# Reading a nanobody interface on 5-hydroxyisourate hydrolase

The target is 5-hydroxyisourate hydrolase from Aeromonas, an enzyme of uric acid breakdown. The binder is a 126-residue nanobody.

Target sequence: MTVLTTATLLLAAGVANAADKTDASLLATDPYQLSSHVLDTSMGKGASSVEVKLFKAADDKSETWTLVDTQKTDSNGRIKTFLPREKGNAADKLGKYKLTFATGAYYQAQKKETFYPNVSVEFSISDNTHYHVPITLTQYGYSTYRGN

Starting nanobody: EVQLVESGGGLVQAGDSLRLSCTASGRTIRNSLVAWFRQAPGKEREFVSVIIPIVGVTDYADSVRGRFSISADSAKNTVYLQMNSLKPEDTAVYYCAVGDLDSGGSWQDSSTYIHWGQGTQVTVSS

The site spans several strands and their adjoining loops. At the start, the binder's CDR2 places I54 against target Y145, V55 against target T136, S143 and Y145, and V57 against target T41. In CDR3, L101 also meets target Y145, while D102 lies against target H37 and makes a backbone hydrogen bond to target R78. Binder W107 rests on target T41 and G44, hydrogen-bonding to the backbone of the latter.

All structures and binding effects here are model predictions, so experiments could tell a different story. Numbering is sequential along each chain and follows no antibody scheme. Every substitution is in the binder, and each trial is built on and compared with the reference, the best design up to that point.

## Trial 1

After S106E, does the binder bind the target more or less avidly?

Prediction: Apparently neither; modelled binding looks unchanged. Binder S106, in CDR3, only grazes target G44 and K45, whereas the longer glutamate lies against K45. An acid beside a lysine looks attractive, but at a protein surface water may compete for both charges. The starting design remains the reference.

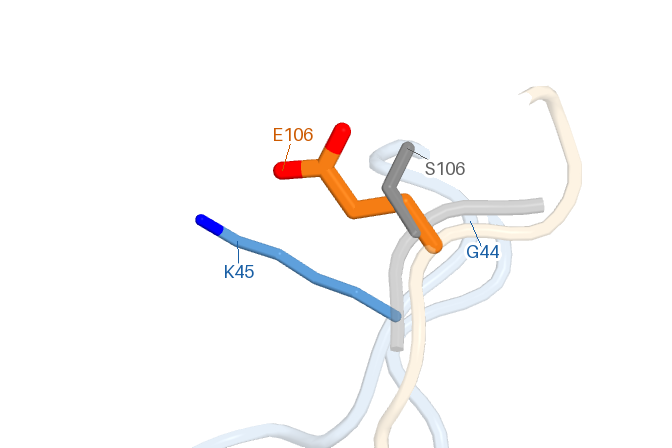
S106E beside target G44 and K45, with the old side chain gray, the new one orange and target residues blue. Throughout, dashed lines are the polar contacts of just the one model drawn; the discussion ignores those that don't recur across predictions.

## Trial 2

Predict the outcome of I54L/L101E on complex formation with the target.

Prediction: Complex formation is expected to be disfavoured. In the reference, binder I54 and L101 both offer hydrocarbon to the ring of target Y145. Leucine changes the branching at 54, and glutamate brings a charge to 101. Either could disturb this contact, but the variant cannot be placed reliably on the target, so the cause stays open. Neither is kept.

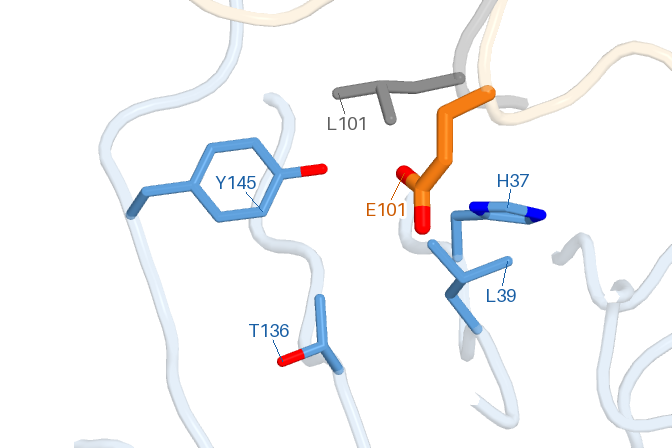
L101E near target H37, L39, T136 and Y145, with the variant laid onto the reference pose.

## Trial 3

Is the I54T/L101K variant a stronger binder?

Prediction: No, it is modelled as a weaker binder, with no dependable binding arrangement. Threonine adds a hydroxyl at binder position 54, and lysine adds a positive charge at 101. Together with trial 2, this suggests that the surface around target Y145 prefers nonpolar partners, although neither trial isolates a position. The reference stands.

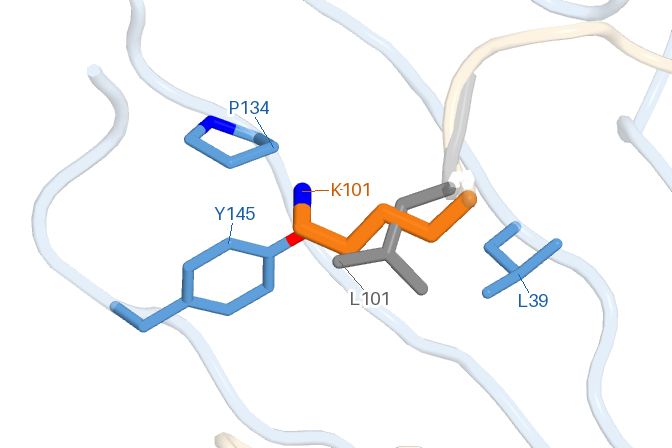
L101K near target L39, P134 and Y145, with the variant superimposed on the reference pose.

## Trial 4

Could G104L cost the binder some of its grip on the target?

Prediction: No, the computed grip tightens. Binder G104, in CDR3, only brushes target K45, G46 and N76, while leucine settles against target R78, whose long side chain offers some nonpolar surface. Binder D102 loses its backbone hydrogen bond to R78, and binder W107 loses a hydrogen bond to target G44, though their backbone-to-backbone link survives. The added packing presumably outweighs these losses. G104L enters the reference.

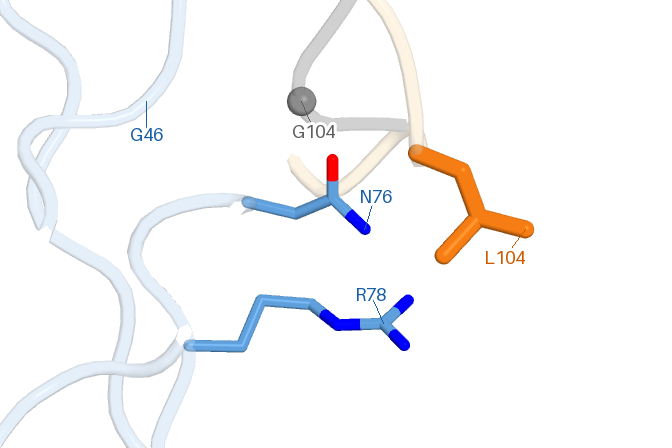
G104L with target G46, N76 and R78.

## Trial 5

Is N31F tolerated without loss of affinity?

Prediction: No, much of the predicted affinity is lost. Binder N31, in CDR1, has no persistent contact with the target in this reference, yet phenylalanine there leaves the pose uncertain. The contacts do not explain so large an effect. The substitution is dropped.

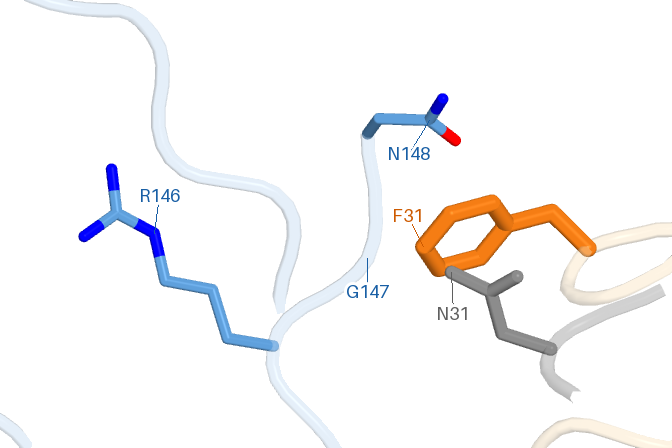
N31F near target R146, G147 and N148.

## Trial 6

What's the binding verdict on L101W/W107T?

Prediction: Unfavorable, with far weaker modelled binding and no trustworthy pose. In the reference, binder W107 spreads over target L39, T41 and G44, and its backbone bonds to that of G44. Threonine could keep the backbone bond but cannot cover the same area. Meanwhile, tryptophan at binder position 101 may be too bulky beside target Y145. Either could be responsible, and both are discarded.

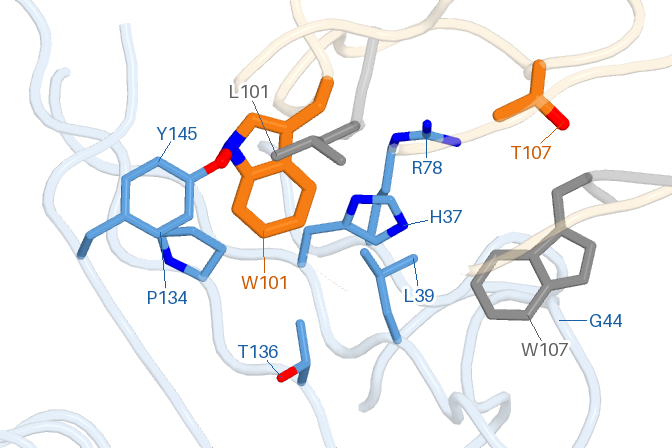
L101W/W107T among target H37, L39, G44, R78, P134, T136 and Y145.

## Trial 7

After I54F, does the binder bind the target more or less avidly?

Prediction: Much less avidly, the modelling suggests. Binder I54 sits against target Y145, and a phenylalanine might in principle stack with that ring. Instead, the complex can no longer be modelled with confidence. Since this substitution is made alone, the loss belongs to position 54, which probably lacks room for a rigid aromatic group. I54 stays.

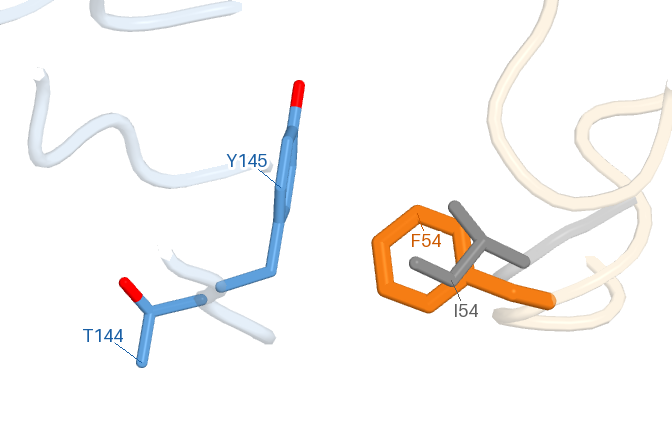
I54F beside target T144 and Y145.

## Trial 8

Predict the outcome of L33I/L104G on complex formation with the target.

Prediction: Complex formation is expected to be strongly disfavoured, and no clear binding mode emerges. Glycine at binder position 104 removes the leucine that leans on target R78, undoing trial 4. Binder L33, in CDR1, has no lasting target contact, but a beta-branched isoleucine could alter how the loops are supported. The starting design holds a pose with G104, so the reversal alone seems an incomplete explanation. The reference is unchanged.

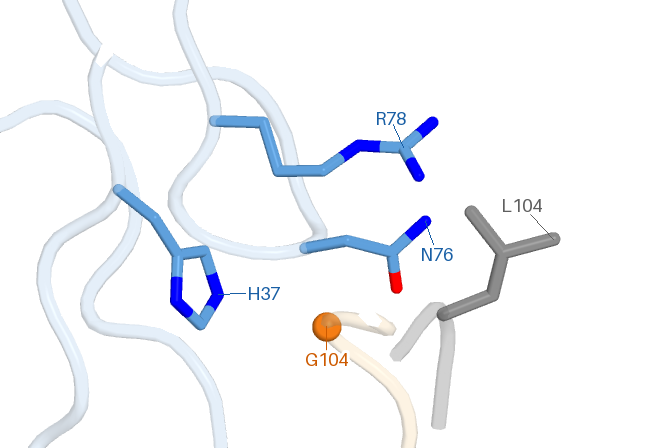
L104G near target H37, N76 and R78, with the variant laid onto the reference pose.

## Trial 9

Is the D102F/S103P variant a stronger binder?

Prediction: No, it is computed to be a far weaker binder, and its position on the target is uncertain. Binder D102 nestles among target H37, R78 and H132, a polar group of residues well suited to a small acid. Phenylalanine replaces that charge with bulk. Binder S103 only skims target H37, but proline would constrain the CDR3 backbone. The two effects cannot be separated, and neither substitution is retained.

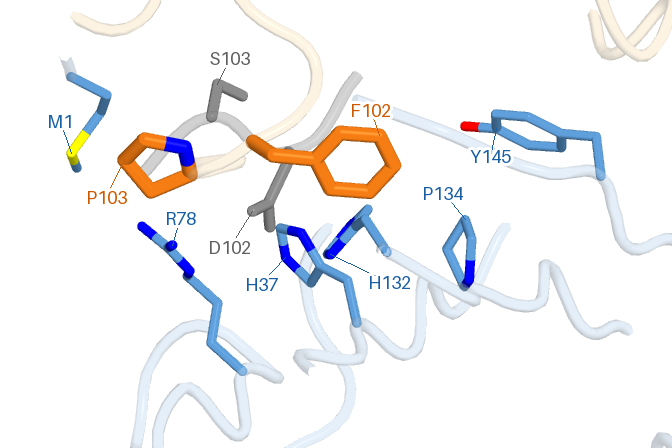
D102F/S103P with target residues including H37, R78, H132, P134 and Y145.

## Trial 10

Could L101Y/Q108I cost the binder some of its grip on the target?

Prediction: Yes, the modelled grip loosens greatly, leaving no reliable pose. Tyrosine puts a large ring where binder L101 meets target Y145. Isoleucine replaces binder Q108, which has only glancing contact with target M43 and G44. As in trial 6, crowding at 101 is plausible, but again a second substitution clouds the inference. The reference holds.

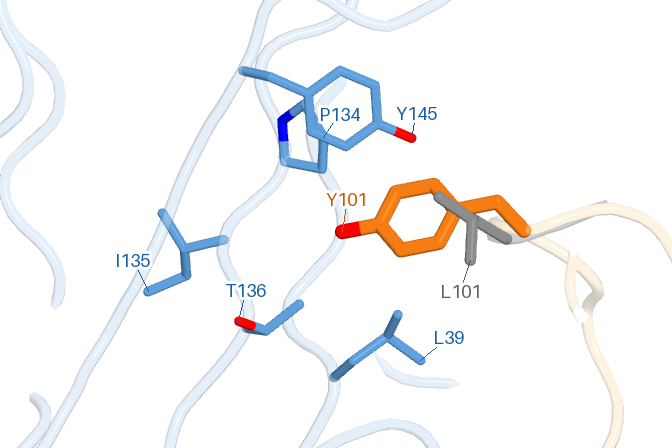
L101Y among target L39, P134, I135, T136 and Y145.

## Trial 11

Is I54V/G105L tolerated without loss of affinity?

Prediction: Yes, and predicted affinity even improves. Valine at binder position 54 keeps the contact with target Y145 using a slightly smaller branched side chain. In CDR3, G105 has no regular partner, whereas L105 reaches target N76. Binder L104 also gains contact with target L39, hinting that the loop shifts. The added CDR3 packing may help, though this trial cannot divide the credit. Both substitutions join the reference.

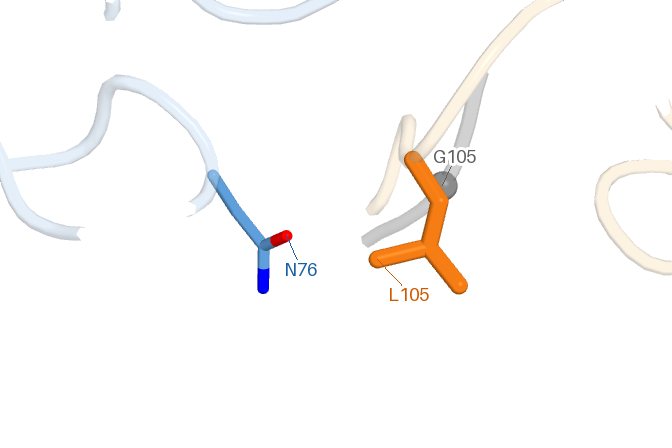
G105L beside target N76.

## Trial 12

What's the binding verdict on L104G/S106Y?

Prediction: Favorable, with stronger computed binding. Binder position 104 gives up its leucine contact with target L39, and the restored glycine forms a backbone-to-backbone hydrogen bond with target G46. At binder position 106, tyrosine lies against target G44, which serine scarcely reaches. Because G44 has no side chain, its backbone is accessible to a flat ring. Binder D102 gains contact with target H37, while binder L101 loses a backbone hydrogen bond to it.

L104G is also part of the unfavorable pair in trial 8, so its value appears to depend on the accompanying residues. Here both substitutions are carried forward.

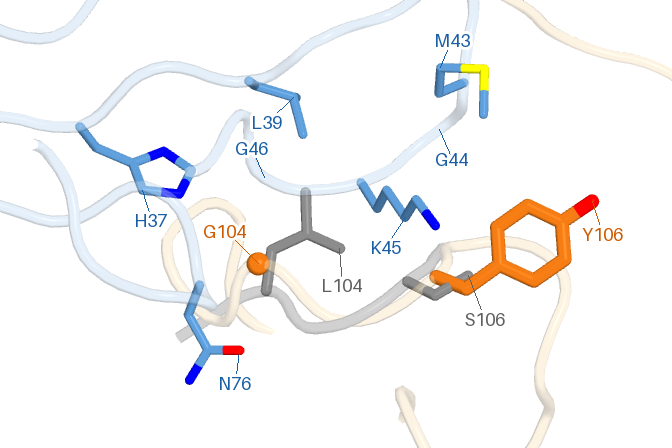
L104G/S106Y with target H37, L39, M43, G44, K45, G46 and N76.

## Trial 13

After V54D/L101T, does the binder bind the target more or less avidly?

Prediction: Far less avidly, it seems, and the model settles on no convincing pose. Binder V54 and L101 both present nonpolar surface to target Y145. Aspartate and threonine make that surface more polar, and shielding such groups from water is costly without hydrogen-bond partners. This reading agrees with trials 2 and 3. Neither substitution is adopted.

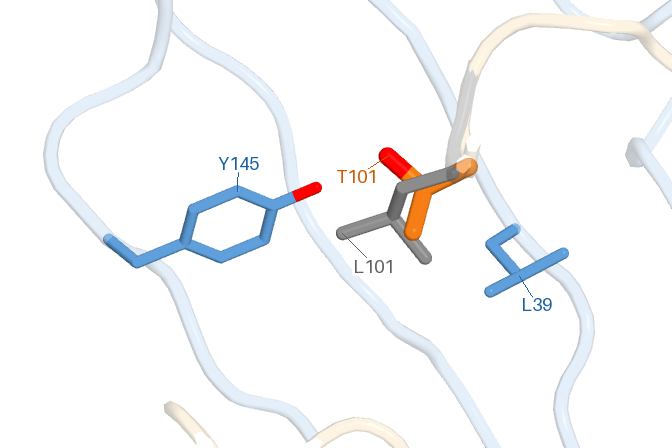
L101T near target L39 and Y145, with the variant overlaid on the reference pose.

## Trial 14

Predict the outcome of V54I on complex formation with the target.

Prediction: Complex formation is expected to be essentially unaffected. Both valine and isoleucine at binder position 54 rest against target Y145, so either beta-branched hydrocarbon seems to fit. This suggests that G105L supplied most of the gain in trial 11, although CDR3 has changed since then. V54 remains in the reference.

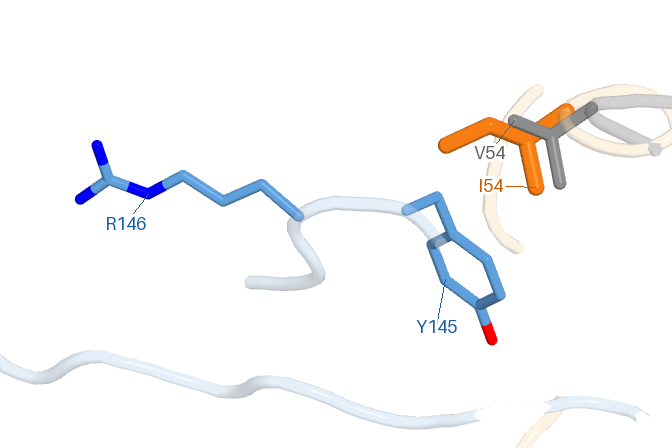
V54I beside target Y145 and R146.

## Trial 15

Is the L101V variant a stronger binder?

Prediction: Yes, it is modelled as stronger. Binder L101 presses against target Y145, while the shorter valine makes only light contact with target H37, L39 and Y145. Direct contact therefore does not explain the gain. Valine may ease crowding or favour a useful CDR3 shape while remaining nonpolar, which would fit the poor showing of variants carrying aromatic, charged or polar residues here. L101V enters the reference.

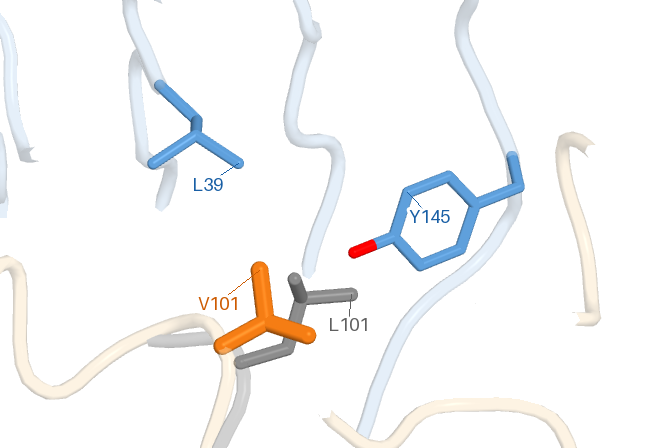
L101V beside target L39 and Y145.

## Trial 16

Could N31F/V57I cost the binder some of its grip on the target?

Prediction: No, the computed grip stays much as before. In this reference, binder N31 contacts target Y145 and hydrogen-bonds to target N148. Phenylalanine gives up that bond but lies along target Y145, G147 and N148. Isoleucine at binder position 57 keeps target T41 and adds T136, while binder V55 loses target S143. These gains and losses may cancel.

N31F alone is predicted to be very damaging in trial 5, so the altered background or V57I evidently changes its effect. The reference is kept.

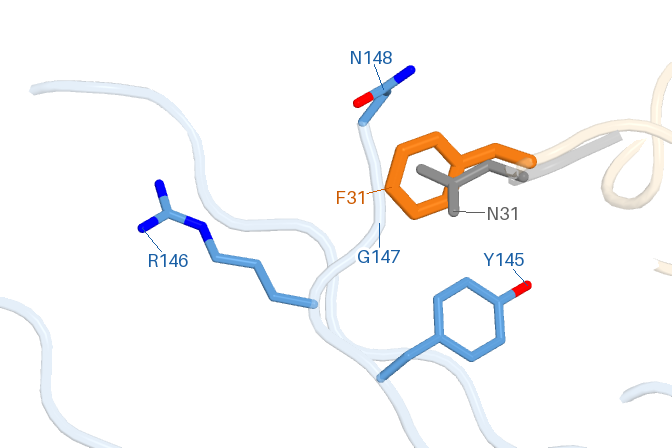
N31F with target Y145, R146, G147 and N148.

## The resulting design

The best design overall comes from trial 15. It carries I54V/L101V/G105L/S106Y, with position 104 back at glycine. Its interface is modelled confidently, and it is predicted to bind far better than the starting nanobody.

Final nanobody: EVQLVESGGGLVQAGDSLRLSCTASGRTIRNSLVAWFRQAPGKEREFVSVIIPVVGVTDYADSVRGRFSISADSAKNTVYLQMNSLKPEDTAVYYCAVGDVDSGLYWQDSSTYIHWGQGTQVTVSS

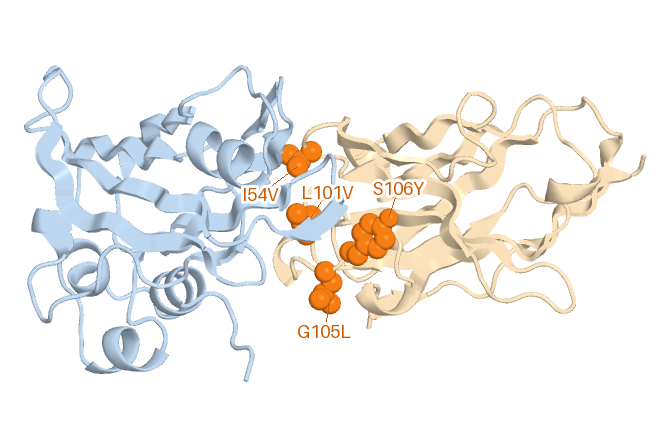
The final complex, with the target pale blue, the binder pale orange and side chains that differ from the start as orange spheres.

## What this target wants from a binder

Around target Y145, the predictions favor compact, nonpolar binder side chains: valine or isoleucine at 54, and valine at 101. Binder V55, never varied, adds contact with target S143 and Y145, and V57 covers target T41. Binder N31 meets Y145 and supplies a hydrogen bond to target N148.

Along target L39 to G46, they favor aromatic cover combined with backbone pairing. Binder Y106 lies on target M43 and G44, and binder W107 covers target L39, T41 and G44 while bonding to the G44 backbone. Binder G104 pairs with the backbone of target G46. Leucine at binder position 105 accompanies a predicted gain, though it is not among the firm final contacts. The small acid at binder position 102 fits against target H37 and H132, hydrogen-bonding to H132.

The predictions argue most directly against phenylalanine at binder position 54. With less certainty, because the evidence comes from paired substitutions, they discourage polar or charged residues at 54 and 101, large rings at 101, shrinking W107, and D102F/S103P. Binder positions 31 and 104 appear to depend on context and are best reassessed whenever the loops change.